Q: The target is a Tat pathway signal sequence domain protein from Rhodobacterales, possibly just one domain of it.

Target sequence: MRAPRLRLACLATALGFGTLAGQALAQEAEEPASTALFVELNTLSPLEGGCRLTFMATNALGTDVEQLVLETVLMTTEGKVDRLTLFDLRELPANRPRVRQFDVSGLACDALGRVLINGIDTCTGEGLDREACSDRLDLSTRAGVEVIG

Starting minibinder: MSKIIEIDGWIVKLTTLDFEGKTYVFAFAKRKDSKVPFKFVPSYVGSNEEDAIELVKEKYIYKN

This is the structural model for those sequences.
Amino acid sequence: MRAPRLRLACLATALGFGTLAGQALAQEAEEPASTALFVELNTLSPLEGGCRLTFMATNALGTDVEQLVLETVLMTTEGKVDRLTLFDLRELPANRPRVRQFDVSGLACDALGRVLINGIDTCTGEGLDREACSDRLDLSTRAGVEVIG
Amino acid sequence: MSKIIEIDGWIVKLTTLDFEGKTYVFAFAKRKDSKVPFKFVPSYVGSNEEDAIELVKEKYIYKN
Repeated sequence: MRAPRLRLACLATALGFGTLAGQALAQEAEEPASTALFVELNTLSPLEGGCRLTFMATNALGTDVEQLVLETVLMTTEGKVDRLTLFDLRELPANRPRVRQFDVSGLACDALGRVLINGIDTCTGEGLDREACSDRLDLSTRAGVEVIG
Repeated sequence: MSKIIEIDGWIVKLTTLDFEGKTYVFAFAKRKDSKVPFKFVPSYVGSNEEDAIELVKEKYIYKN
């Protein structure tokens, strides 16, 4: 699992010494924005006979992604590998979030235990290839199902 | 780590995953003249290539 690099700088206040002019030193808490291809498993929605996985993808690479296809392994809550499938996230314009949904038949949302992004099948765009995109892939979840990769 | 083999007019894509100390092999089979992309073909999971091939033969190719 590649953990996202989130840096929250703490404010550091340095007290000035009063020999000439005392000044409090304040540091900005803001970290520079990371360059990453953010992919979040946002929501699981029960379907008749399956589960809809909703992903939020935010391309912060600084160039458009013409196509992103993820090689994805679904694992059950019992630890069994269920299937390997491709999730085609399609085009991801720079700095514009996209919602992509995938319906998985034959696996209830309650039975989905983990999602493994096993690799990038396809990543196209100016200056992009699978390795460049893979090195900057930042995975997360807010759906209660771990996303690893 | 994918490879393609032929079985009696079918093409079978085999993809190997080594994960948490275990090996999994996924087999995807479609007819040789099929225009359906492999991403729409269901996978059959085995513990090795022979196991995965036997599963896709039994459950899909020769499922009659």

A: All structures and binding effects here are computed, not measured.

Q: What does F19M do to the binder?

A: Predicted binding is reduced. F19, on the binder's second strand, rests against target M75, R114, L116 and I148. With methionine there, the model cannot place the binder reliably. A flexible chain probably covers this patch less well than a broad ring. The starting design stays.

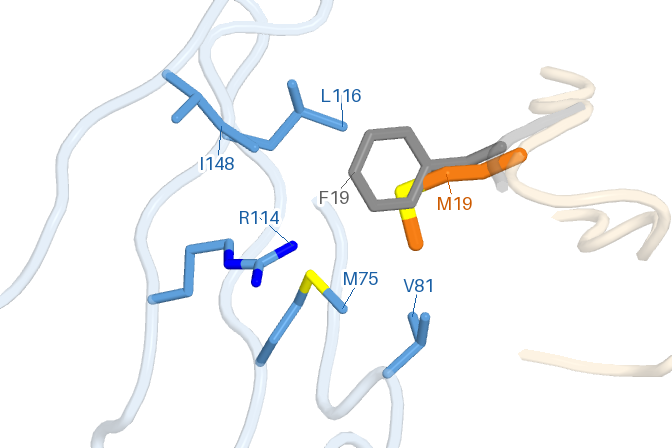
F19M with target M75, V81, R114, L116 and I148, showing the old side chain in gray, the new one in orange and target residues in blue. Each close-up shows one of several predicted models, with close polar atoms joined by dashes; the text goes by what most predictions agree on, which may be fewer bonds.

Q: How does F26L fare together with S43E?

A: This mutant is less likely to bind, by the model. F26, on the binder's third strand, contacts target V73, V81, R83 and L84, while binder loop residue S43 hydrogen-bonds to the L84 backbone. Shrinking the ring and adding a charge leaves no dependable pose, though either substitution could be responsible.

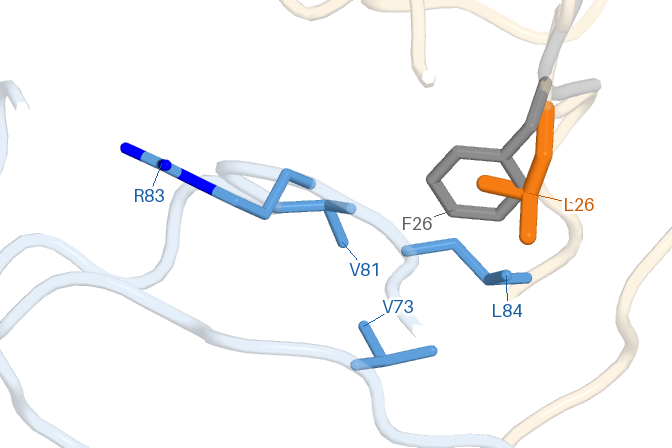
F26L laid onto the earlier design's pose, with target V73, V81, R83 and L84.

Q: And F26H by itself?

A: It is predicted to be harmful, and the binder's position becomes uncertain. Histidine keeps a ring, but a smaller, polar one, which probably suits target V73, V81 and L84 less well than phenylalanine.

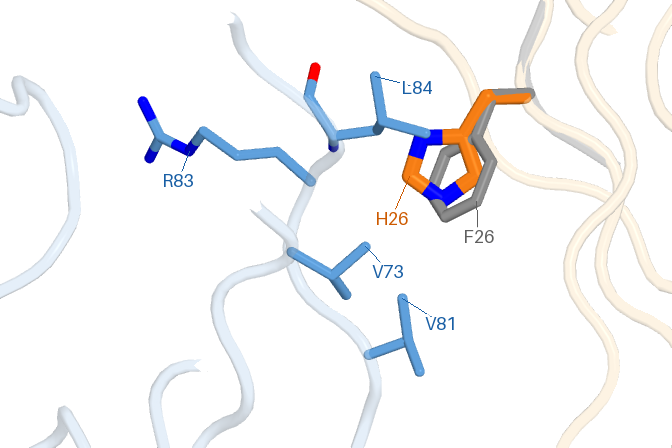
F26H laid onto the earlier design's pose, with target V73, V81, R83 and L84.

Q: What happens with L17K?

A: Predicted binding is weaker. L17, on the binder's second strand, lies against target V73 and L116. Lysine yields no clear binding arrangement, plausibly because burying a charge against hydrophobic side chains is costly.

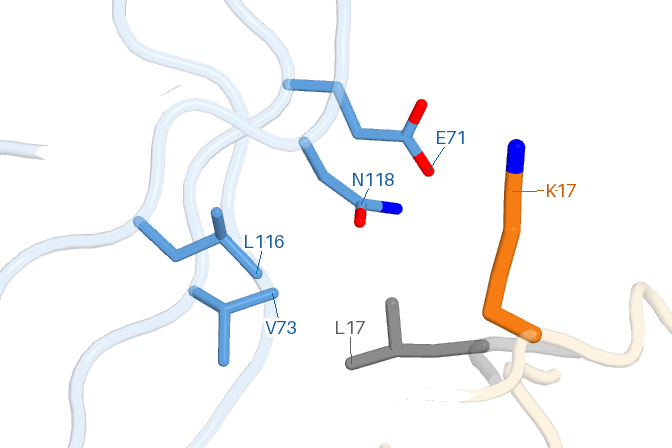
L17K with target E71, V73, L116 and N118.

Q: What about S43V?

A: Predicted binding is reduced, with no reliable placement. Valine is branched and lacks a hydroxyl, so it may disturb the hydrogen bond from the binder's loop to the backbone of target L84. The starting design remains the best design so far.

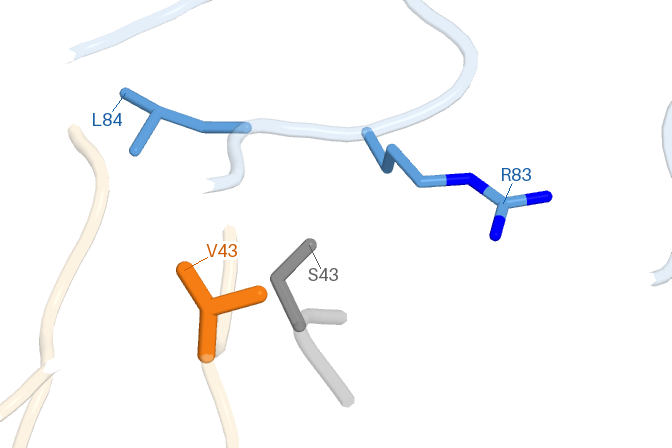
S43V with target R83 and L84.

Q: What is the effect of F38I?

A: Predicted binding is improved. Neither side chain at this binder loop position keeps steady contact with the target, but its neighbors gain some: K39 forms a salt bridge with target D121, and F40 meets target L86. The effect seems indirect, perhaps through how the loop settles. F38I is carried forward.

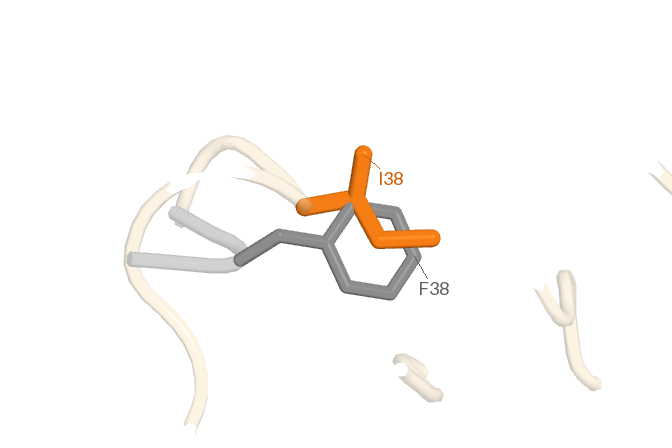
F38I, with no target residue close enough to be drawn.

Q: How do F28Q and F40W do together?

A: The mutant is more likely to bind, by the model. On the binder's third strand, F28 lay against target L84, whereas Q28 only grazes L84 and L86. In the loop, W40 makes less contact with L86 than F40 did.

Elsewhere in the binder, K13 gains a salt bridge to target D121 and T15 settles against L84, while K39 loses its hold on L86 and D121. This mixed exchange does not clearly explain the gain, and neither substitution can be credited alone. Both are kept.

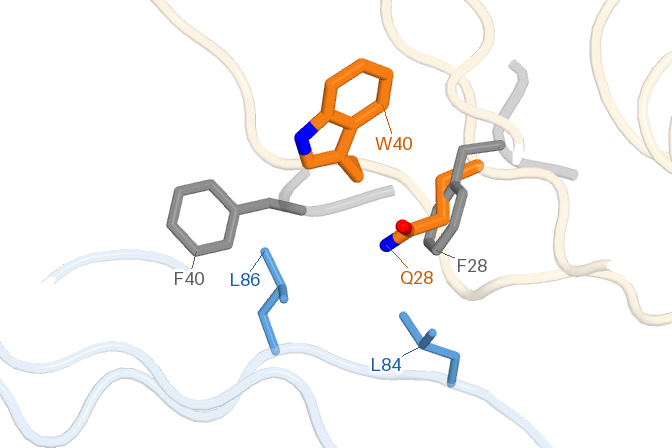
F28Q and F40W with target L84 and L86.

Q: What comes of T15N with F19L?

A: Predicted binding is much weaker than for the best design so far. On the binder's second strand, T15 touched target L84, and F19 covered M75, R114, L116 and I148. The mutant has no trustworthy pose. Asparagine lacks threonine's methyl group and leucine offers less surface than the ring, so both may contribute.

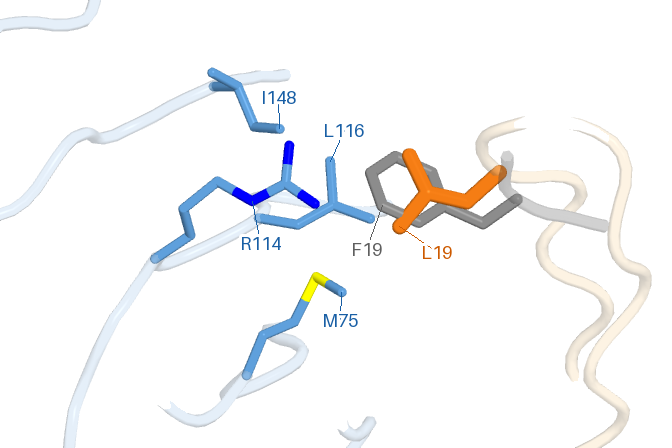
F19L with target M75, R114, L116 and I148.

Q: And F26Y with Q28R?

A: The pair is predicted to be very harmful, and the model loses track of where the binder sits. Tyrosine adds a hydroxyl to the ring that met target V73, V81, R83 and L84. Arginine brings a long, charged chain where glutamine only brushed L84 and L86. Either could disrupt this largely hydrophobic surface.

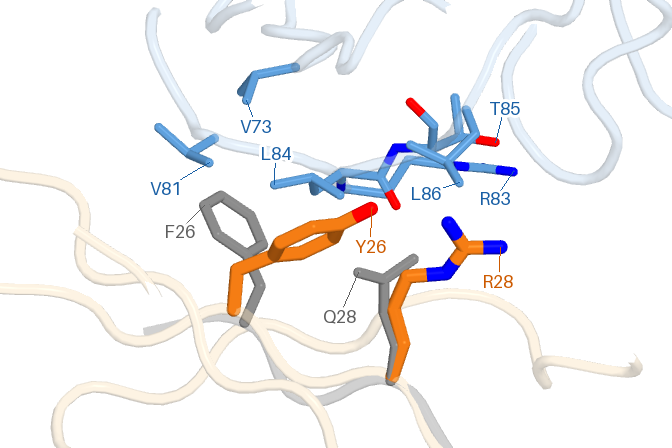
F26Y and Q28R laid onto the earlier design's pose, with target V73, V81, R83, L84, T85 and L86.

Q: What does F26N do?

A: Predicted binding is sharply reduced, with no settled arrangement. Small, polar asparagine probably cannot replace the ring's contacts with target V73, V81, R83 and L84. Like histidine, it suggests that this binder position needs a sizable nonpolar face.

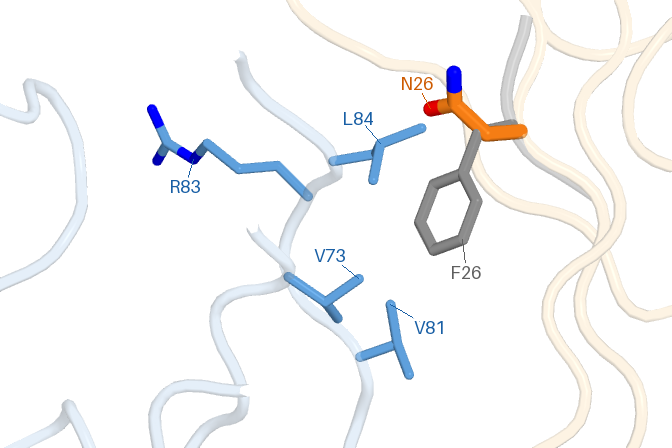
F26N with target V73, V81, R83 and L84.

Q: How about S43I with V45F?

A: This mutant is far less likely to bind, by the model. Binder S43 both touched target L84 and hydrogen-bonded to its backbone, while V45, on the fourth strand, skimmed target V81 and D82. With both enlarged, no reliable pose emerges. Isoleucine may share valine's problem at position 43, but crowding by F45 is also possible. The best design so far still carries F38I, F28Q and F40W.

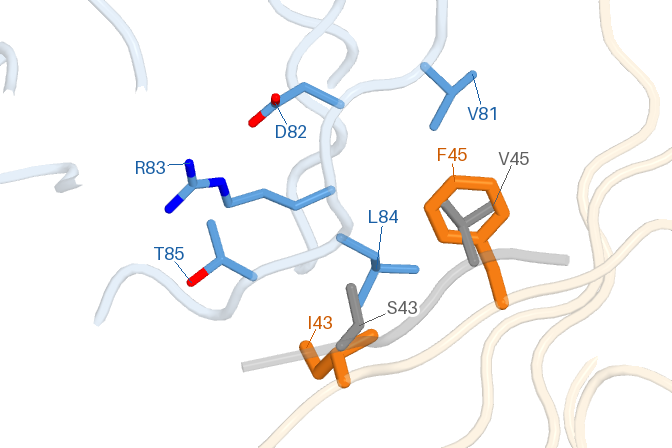
S43I and V45F with target V81, D82, R83, L84 and T85.

Q: What is the result of W40Q?

A: Predicted binding is stronger. Binder W40 hardly reached target L86, and Q40 has no lasting target contact. Binder K39 regains its contact with L86 and its salt bridge to target D121, while binder K13 loses its own bridge to D121. Removing a bulky ring that did little at the interface may let the loop sit better. W40Q is kept.

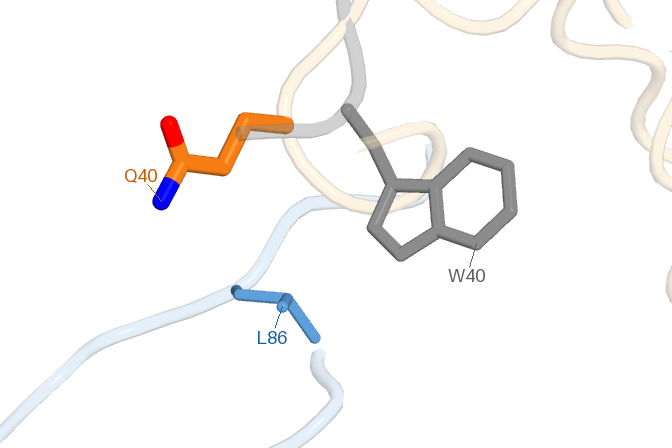
W40Q with target L86.

Q: What about Q28L with K39T?

A: Together they are predicted to be helpful. Binder Q28 only grazed target L84, whereas L28 nestles against both L84 and L86, a natural match of hydrophobic side chains. Binder K39 touched L86 and paired with target D121; the shorter T39 instead contacts target V69, L86 and D88.

Binder K13 now forms salt bridges with target E71 and D121. The two lysines may have been competing for D121, though the separate effects of these substitutions are unknown. Both join the best design so far.

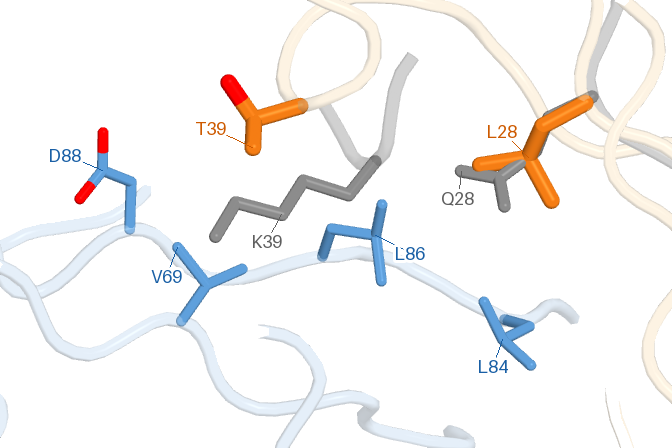
K39T and Q28L, with the old binder laid onto the new pose beside target V69, L84, L86 and D88.

Q: How does K13E fare?

A: Predicted binding is greatly reduced. K13, on the binder's second strand, paired with target E71 and D121. Glutamate reverses the charge, probably turning attraction into repulsion, and the binder no longer has a well-defined position.

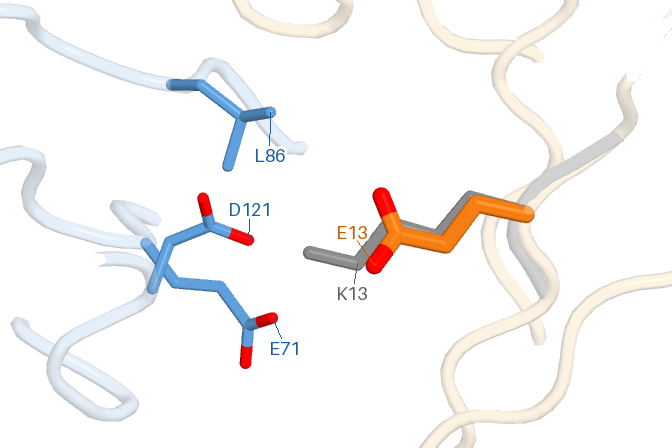
K13E laid onto the earlier design's pose, with target E71, L86 and D121.

Q: What happens with F19V?

A: The mutant is much less likely to bind, by the model. Binder V19 touches target V81 instead of the M75, R114, L116 and I148 patch. The losses spread: binder E20 gives up its salt bridge with target R114, binder F26 leaves target V73, and binder S43 no longer rests against target L84. The ring at position 19 appears to help seat the wider interface.

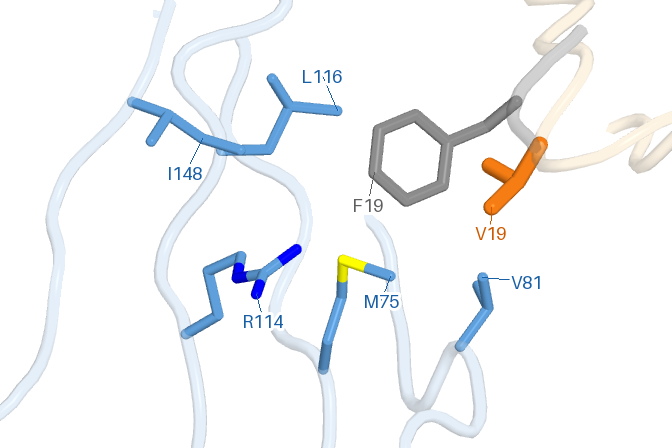
F19V with target M75, V81, R114, L116 and I148.

Q: And F26Y with L28Y?

A: Predicted binding is far weaker, and no convincing pose remains. Binder F26 lay against target V73, V81, R83 and L84, and binder L28 against L84 and L86. The tyrosines add bulk and hydroxyls that this surface may not accommodate. F26Y appears in both this mutant and the one with Q28R, which makes it a suspect, but it is never tested alone.

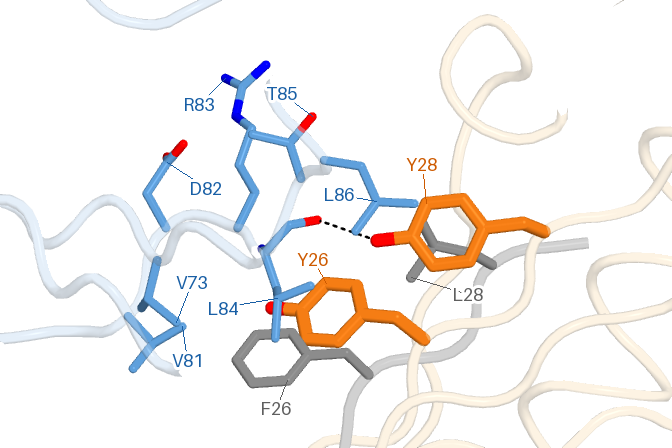
F26Y and L28Y with target V73, V81, D82, R83, L84, T85 and L86.

Q: Which design is best overall?

A: It is the one carrying F28L, F38I, K39T and F40Q relative to the start. Its predicted binding is much stronger than the starting design's, and the model is confident in its interface.

Final sequence: MSKIIEIDGWIVKLTTLDFEGKTYVFALAKRKDSKVPITQVPSYVGSNEEDAIELVKEKYIYKN

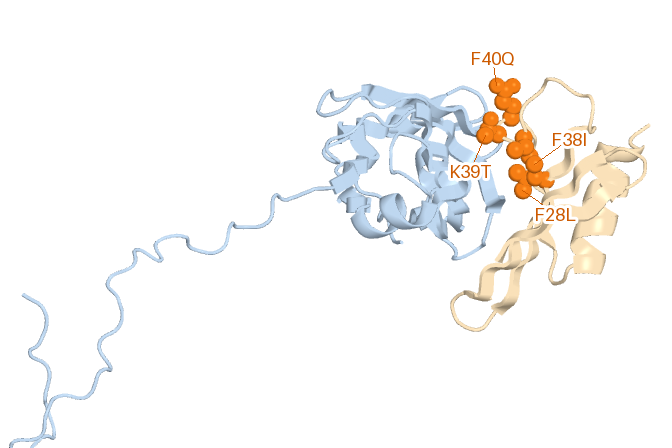
The whole final complex, with the target in pale blue, the binder in pale orange and side chains that differ from the start as orange spheres.

Q: What does this target want from a binder?

A: The predictions favor nonpolar side chains laid across the target's strands. Binder F19 covers target M75, R114, L116 and I148, binder F26 covers V73, V81, R83 and L84, and binder L17 meets V73 and L116. Binder T15, Y24, L28 and T39 extend the contact over target V69, V81, L84 and L86, though none is tested alone.

Around this core, the favored design has a positive charge at binder position 13 facing target E71 and D121, binder E20 paired with target R114, and a small serine at binder position 43 by the L84 backbone. In the binder's loop, isoleucine is preferred to phenylalanine at 38 and glutamine to tryptophan at 40, apparently through effects on their neighbors.

The predictions argue against smaller or more polar replacements for the rings at binder positions 19 and 26, lysine at 17, a negative charge at 13 and a branched hydrophobic side chain at 43.